# Designing a minibinder against a DUF6883 protein

The target is a DUF6883 domain-containing protein from Methylobacteriaceae, possibly just one domain of it: MIGPVSYPAQFRVDDDKVRRYLLDPNHEDGGPKCAFLLSVGFSIDNPITLMTTLVGHPTPSTLTRAYPMPYGLRYHFEGPMLCPDGTAANIRTVWQVDDQPGLHPARFITLKPLQKVPRDP

The starting binder is a 92-residue helical miniprotein: MLSEELKEKFRRLARAFNRDVDEAEKNYSGSALYDALSEAYGKHRNSIFAVVEELADEAGRDPELRRELRRLAKESGSKMAQAQVLQLLAQR

Predicted structure:
């Protein structure tokens, strides 16, 4: 049984997740995400912009799920992401804290564009 | 007026974040810069967010206090803090 969910101490997006997954159009699982990210103005020429945007996406109020994994806890956050083209895209970001939540950073796992934009800003 | 104690805490945290970002940009490039910025953002995000959340709660729907909070964030020079203020005020 899982006790109270600890909010992650920090969030980290590994360089490989940005360069070799999210912004790699040839990645087997990441290709559609790459198409989305390019369409809203992200670019492999400035991977730091995507990283800082992703690190800024989670908040305590947008946490929608937290659940156990074999080696830690997995977290979902759902809400708007301000993109370089000026749009606010509704997305889910998924993160995992390995081992001890609250002590170890939550590493970025994936993102998924969501179909509906929140009606109120 | 927003709490002076909270505003001073915010300023301290924003300066610490800005110092880490400035140091990273001064000392690194390429992949090393990415790692340094990722660390700076990851390290400071939660603490700054928490103080901004308290300030946004204090401001509530009061237009003058909300303006004061936006000004505080702009004066800090922290892009992260400015984004957090806009987000948290929009939720209230």
């Amino acid at each position: 049984m899982i006790g109270p969910v600890s909010y992650p101490a920090q969030f980290r997006v590994d360089d490989d997740k940005v360069r070799r997954y999210l912004l790699d159009p040839n990645h087997e699982d990441g290709g559609p995400k790459c198409a989305f990210l390019l369409s809203v103005g992200f670019s492999i020429d400035n991977p730091i912009t995507l990283m800082t945007t992703l690190v800024g996406h989670p908040t305590p109020s947008t946490l929608t799920r937290a659940y156990p994994m074999p080696y830690g806890l997995r977290y979902h956050f759902e809400g708007p992401m301000l993109c370089p083209d000026g749009t606010a895209a509704n997305i889910r970001t998924v993160w995992q804290v390995d081992d001890q939540p609250g002590l170890h950073p939550a590493r970025f796992i994936t993102l998924k564009p969501l179909q509906k934009v929140p009606r109120d800003p | 007026m927003l709490s002076e104690e909270l505003k001073e805490k915010f300023r301290r945290l924003a300066r610490a974040f800005n110092r880490d970002v400035d140091e990273a940009e001064k000392n690194y490039s390429g992949s090393a810069l990415y790692d340094a910025l990722s660390e700076a953002y990851g390290k400071h995000r939660n603490s700054i967010f928490a103080v901004v959340e308290e300030l946004a709660d204090e401001a509530g729907r009061d237009p003058e206090l909300r303006r004061e909070l936006r000004r505080l964030a702009k004066e800090s020079g922290s892009k992260m803090a400015q984004a957090q203020v806009l987000q948290l005020l929009a939720q209230r």

The binder meets the target with its second helix. Binder L33, L37, S38 and Y41 lie along a target helix carrying I48, M51 and T52, with binder Y34 nestled between that helix and the target stretch from V13 to V18. Farther along, binder R45 and N46 hydrogen-bond to target backbone, and F49 rests against target T59 and P60.

All structures and binding effects here are computed, and none has been tested experimentally. Each design changes the template, meaning the best binder so far, and is compared with it.

## N to K at position 46

Binder N46, in helix 2, hydrogen-bonds to the backbone of target P8 and A9. The K46 form of the binder is predicted to grip the target far less tightly, and it has no reliable docked position. Lysine is longer and charged, and probably cannot reproduce the short amide's backbone bonds. The template stays.

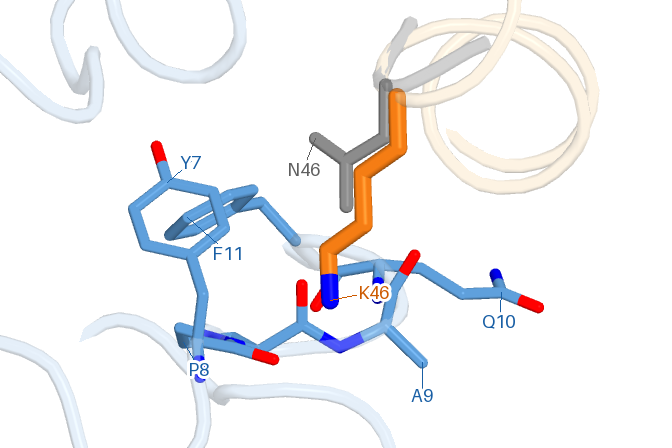
N to K at position 46, overlaid on the earlier pose near target Y7 to F11, with the old side chain gray, the new one orange and target residues blue. The close-ups each come from a single predicted structure, whose polar contacts are dashed; some don't hold up in repeat predictions, and the text doesn't count them.

## S to A at position 38, N to K at position 46

The same lysine now comes with a change to binder S38, which touches target M51. This binder is expected to underperform the template badly, again without a dependable pose. K46 does that much harm alone, so we learn only that A38 fails to rescue it. Neither change is kept.

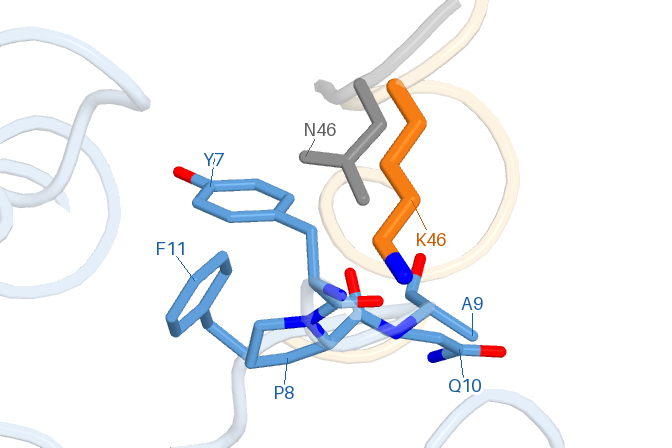
N to K at position 46, overlaid on the earlier pose beside target Y7 to F11.

## E to T at position 39

Binder E39 sits in helix 2 with no lasting target contact. My read of the prediction: probably a gain in affinity.

T39 makes no lasting contact either, but its neighbors adjust. Binder R45 now lies against target F11 and P58, while F49 trades target T59 and P60 for G56. Removing a charge at the rim may let the helix settle differently, though the contacts offer no direct explanation. T39 joins the template.

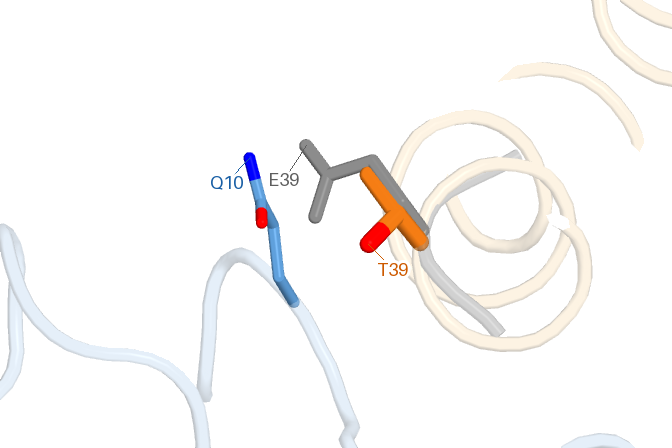
E to T at position 39, with target Q10.

## L to M at position 33, L to E at position 37

Both binder leucines, in helix 2, lean on target I48. The modeled complex with M33 and E37 is likely much looser than with the template.

The binder docks differently: M33 has no steady partner, while E37 touches target M69 and forms a salt bridge with target R74. A charge probably suits the greasy I48 patch poorly, although M33 may share the blame. Both leucines stay.

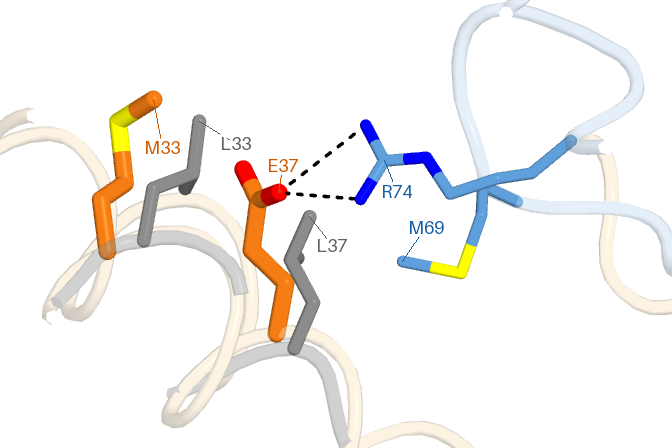
L to E at position 37 and L to M at position 33, with the old binder overlaid on the new pose near target M69 and R74.

## S to K at position 38, F to A at position 49

In helix 2, binder S38 touches target M51 and F49 touches target G56. This form is predicted to hold the target much more weakly, and its placement is uncertain. Lysine may crowd a snug spot, while alanine gives up a ring's worth of surface. Either could be responsible, and both are dropped.

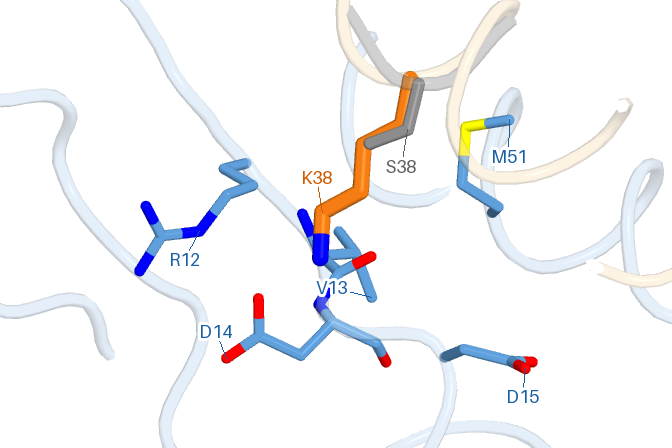
S to K at position 38, overlaid on the earlier pose near target R12 to D15 and M51.

## S to R at position 31, N to Y at position 46

Binder S31, early in helix 2, hydrogen-bonds to target D15, and N46 still bonds to the backbone of target P8 and A9. In the computed comparison, this binder falls far short of the template.

No trustworthy pose emerges. Arginine near an aspartate sounds attractive, but both changes replace short hydrogen-bonding groups with bulky ones that may not fit this arrangement. The template stands.

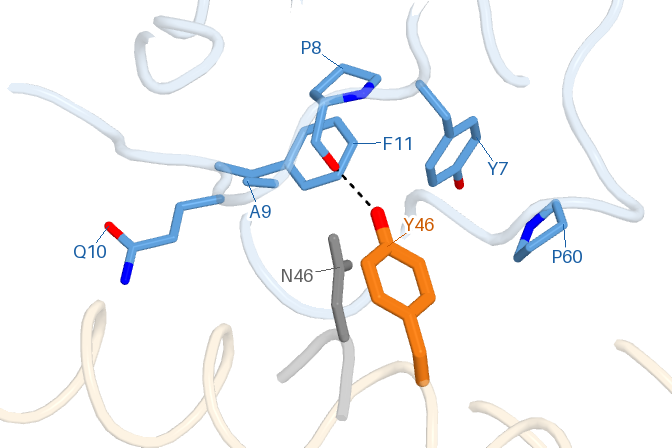
N to Y at position 46, with target Y7 to F11 and P60.

## Y to A at position 34, N to W at position 46

Binder Y34 hydrogen-bonds to the backbone of target V13 and contacts target D14, D15, V18, I48 and M51. N46 holds the target backbone at P8 and A9. My read here: probably a large gain in predicted affinity.

The pose shifts. A34 sits against target R12 and M51, and W46 against target Y7 and P60. Binder S31 now hydrogen-bonds to target R12, and binder E25 reaches target I48. Meanwhile binder L37, S38 and R45 lose their packing with target I48, M51 and V55, respectively.

Plausibly, trimming the tyrosine lets the helix move while tryptophan finds aromatic and proline rings to cover. That could explain why bulk at 46 works here and not beside Y34, but neither change is tested alone. Both enter the template.

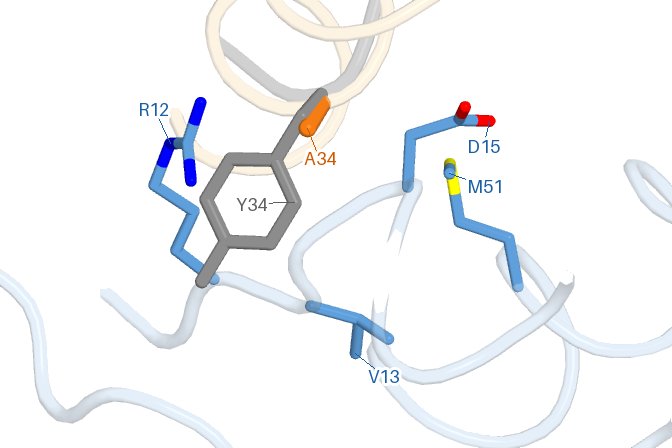
Y to A at position 34, with the old binder overlaid on the new pose near target R12, V13, D15 and M51.

## A to D at position 34, L to F at position 37, R to K at position 45

Along helix 2, binder A34 touches target R12 and M51, and L37 touches target M51 and T52. Binder R45 lies against target F11 and hydrogen-bonds to the backbone of target V55 and P58. The resulting complex is expected to be far looser than the template's, with no well-defined pose.

Each change is suspect: aspartate puts charge beside methionine, phenylalanine adds bulk, and lysine lacks arginine's broad, flat hydrogen-bonding group. None is retained.

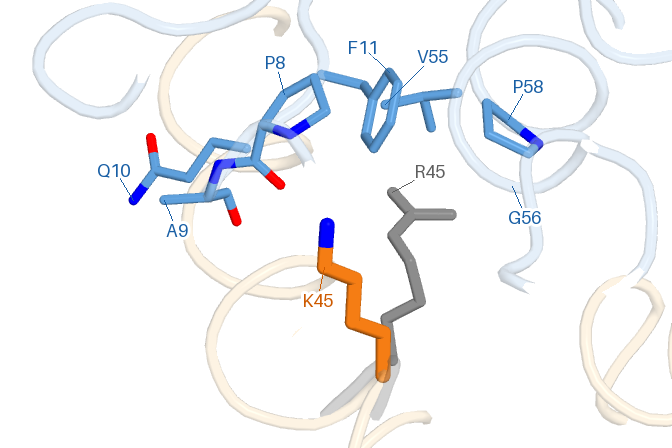
R to K at position 45, overlaid on the earlier pose near target P8 to F11, V55, G56 and P58.

## Y to L at position 41, R to H at position 66

Binder Y41 covers target T52, V55 and G56 and hydrogen-bonds to the T52 backbone. Binder R66, in helix 3, forms a salt bridge with target D120. This form's predicted grip is far weaker, and the binder finds no convincing seat. Leucine may cover the shallow surface around the glycine less well than a ring, though the change at 66 confounds that reading. We keep the template.

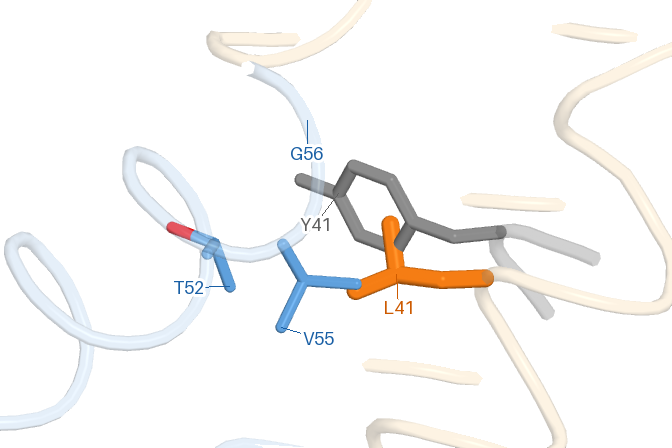
Y to L at position 41, with target T52, V55 and G56.

## L to V at position 89

Binder L89, in helix 4, has no persistent target contact. The V89 binder is predicted to perform about like the template.

Valine also stays clear of the target. Binder R70, L86 and Q91 lose contacts with target D120, L82 and S61, respectively, suggesting that those links are not critical. L89 stays.

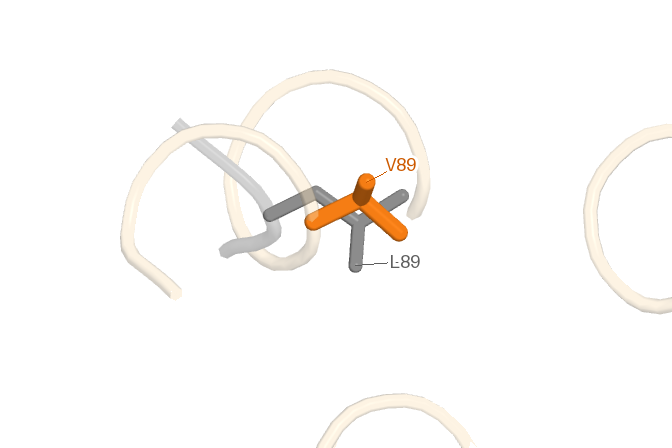
L to V at position 89, with no target residue close enough to draw.

## L to W at position 37, R to K at position 66

Binder L37 rests on target M51 and T52, and R66 pairs with target D120. From the modeling, I read a probable steep loss in affinity, with the docking left unresolved. Lysine keeps the positive charge, so I suspect tryptophan is too large against the target helix, echoing the design with F37. Neither change carries forward.

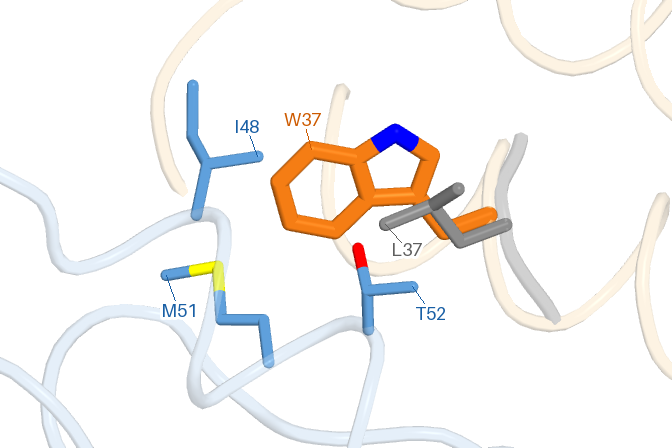
L to W at position 37, with target I48, M51 and T52.

## G to K at position 30, M to K at position 80, A to G at position 90

Binder G30, in a loop, grazes target D15. In helix 4, binder M80 touches target G56, while A90 has no regular partner. This complex is computed to be much looser than the template's, and no pose can be trusted.

K80 may bury a charge, and removing a loop glycine or adding a helical one could strain the binder itself. All are discarded.

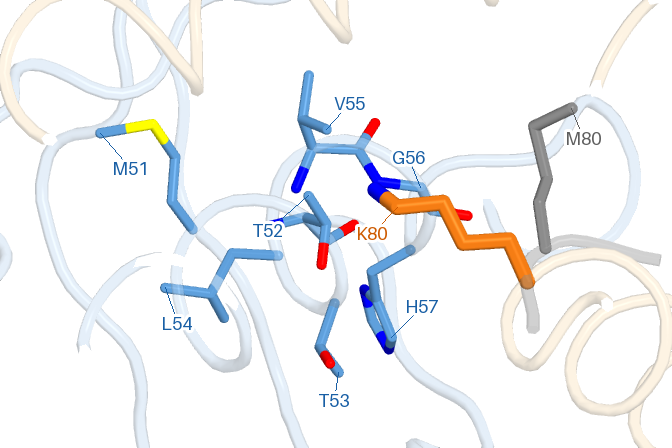
M to K at position 80, overlaid on the earlier pose near target M51 to H57.

## A to Y at position 34, Q to F at position 87, A to S at position 90

Binder A34 contacts target R12 and M51. In helix 4, Q87 contacts target T62 and P80, and A90 makes no steady contact. This form is predicted to grip far less tightly than the template.

Y34 returns to target D14, D15, I48 and M51, hydrogen-bonding to D15. F87 adds target S61 to its neighbors, and S90 gains no partner. However, binder S31 loses its bonds to target R12, and binder E25 leaves target I48. Tyrosine may undo part of the earlier shift, though the other changes could contribute. A34, Q87 and A90 remain.

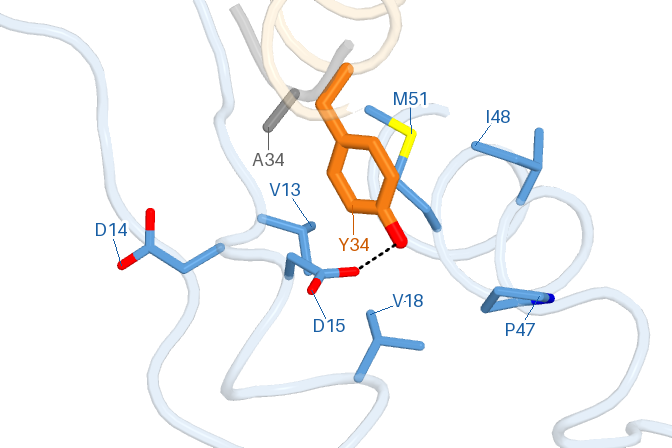
A to Y at position 34, with target V13 to D15, V18, P47, I48 and M51.

## E to D at position 25, F to I at position 49, Q to L at position 91

Binder E25, in helix 1, touches target I48, and F49 now spans target T59, P60 and S61. Binder Q91, in helix 4, hydrogen-bonds to the S61 backbone. The model has this binder underperforming the template by a wide margin.

D25 still reaches target I48, but I49 only brushes target P60, and L91 touches target S61 without the hydrogen bond. Losing the ring at 49 is a plausible but unproven cause. The template is unchanged.

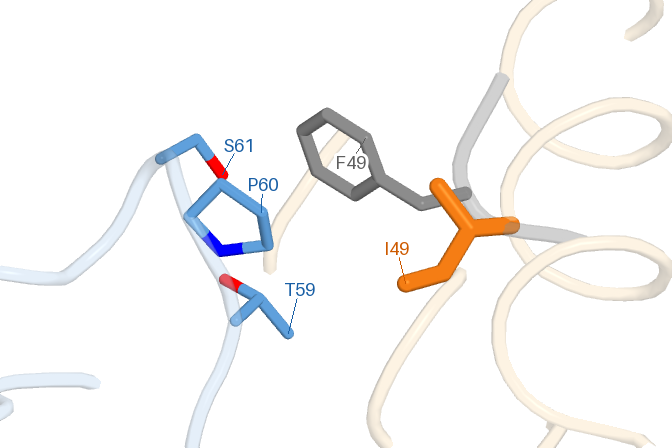
F to I at position 49, with target T59, P60 and S61.

## T to A at position 39, Y to F at position 41, G to Q at position 42

In helix 2, binder T39 skims target Q10, and G42 skims target A9 and Q10. Y41 lies across target T52, V55 and G56, bonding to the T52 backbone. My reading of this prediction: probably a large drop in affinity.

A39 still skims target Q10, F41 keeps the packing without the hydrogen bond, and Q42 touches and hydrogen-bonds to Q10. Binder F49 loses target T59 and S61, and binder A34 loses target M51. Perhaps a side chain at 42 nudges the helix out of place, outweighing its new bond. None of these is adopted.

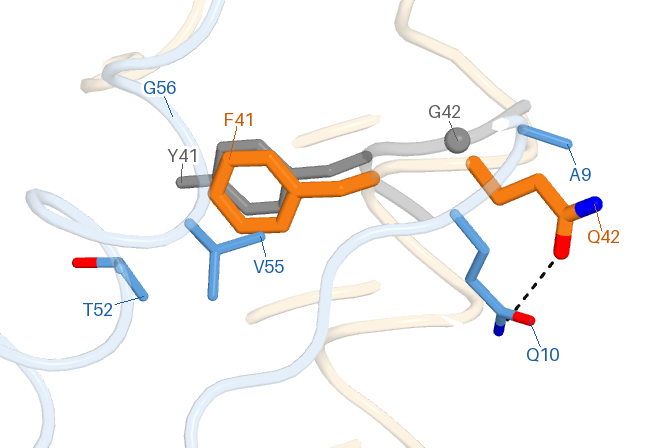
Y to F at position 41 and G to Q at position 42, with target A9, Q10, T52, V55 and G56.

## R to N at position 66

Binder R66 makes a salt bridge to D120, near the target's C-terminus. The predicted complex with N66 is likely no different in strength from the template's.

N66 has no stable partner, and binder R70 also lets go of target D120, while binder Q87 gains bonds to the backbone of target H57 and P80. The salt bridges appear dispensable, which points toward L41 and W37 as the trouble in the earlier designs that altered 66. The template keeps R66.

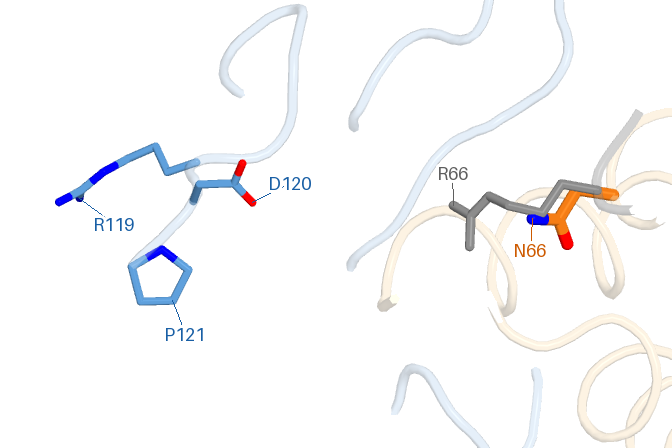
R to N at position 66, with target R119, D120 and P121.

## S to A at position 38, Y to F at position 41, F to H at position 49

Binder S38 now touches target R12 and hydrogen-bonds to target Q10 and the F11 backbone. Y41 covers target T52, V55 and G56, bonding to the T52 backbone, and F49 meets target T59 to S61. This form of the binder is predicted to grip the target more tightly.

A38 and F41 keep their packing while shedding hydrogen bonds. H49 stays against target P60 and adds a hydrogen bond to target S61. Binder E25 gains a bond to target T52, and binder K79 and A83 meet target L82 and P80, though binder L86 leaves target L82.

Histidine may suit its spot by being both flat and polar, but the credit belongs to the set. Evidently the hydroxyls at 38 and 41 are not essential. All three changes are kept.

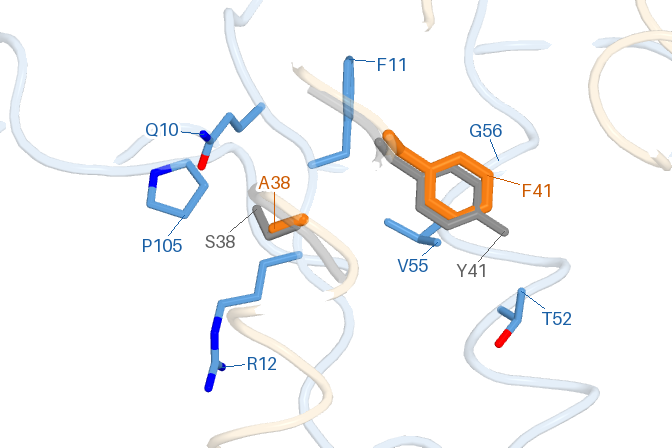
S to A at position 38 and Y to F at position 41, with target Q10 to R12, T52, V55, G56 and P105.

## What the predictions favor

That last design is the best overall, with a confidently modeled interface and predicted binding far better than the start. It carries A34, A38, T39, F41, W46 and H49: MLSEELKEKFRRLARAFNRDVDEAEKNYSGSALADALATAFGKHRWSIHAVVEELADEAGRDPELRRELRRLAKESGSKMAQAQVLQLLAQR

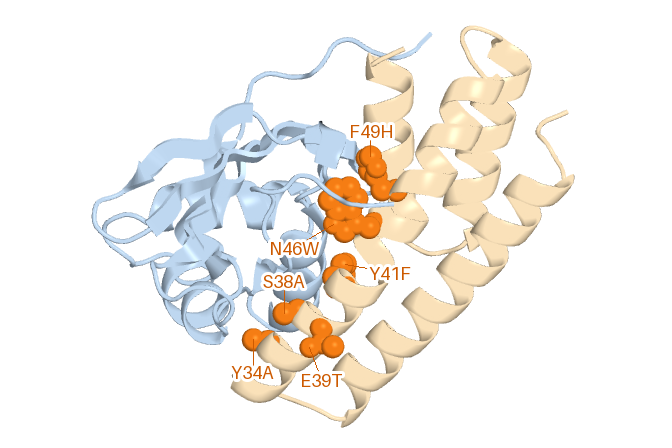
The final complex, with the target pale blue, the binder pale orange and side chains that differ from the start as orange spheres.

The predictions favor a binder whose second helix carries the interface, with small residues at 34 and 38 beside target R12, which binder S31 and D35 engage through polar contacts. They favor leucines at 33 and 37 over the target's I48 and M51 patch, and threonine over glutamate at 39.

Farther along, the preferred side chains have flat groups: a ring at 41 over target T52, V55 and G56, arginine at 45 for the target backbone, tryptophan at 46 against target Y7 and P60, and a ring such as histidine at 49 beside target P60 and S61. Helix 4 adds support through M80 at target G56 and Q87 at target T62 and P80, while salt bridges to target D120 seem optional.

Avoid lysine at 46 and, on the weaker evidence of combined changes, charge or bulk at 34, 37 and 38, a long side chain at 42, and aliphatic replacements for the rings at 41 and 49. In these models, how the whole helix sits appears to matter more than any added hydrogen bond.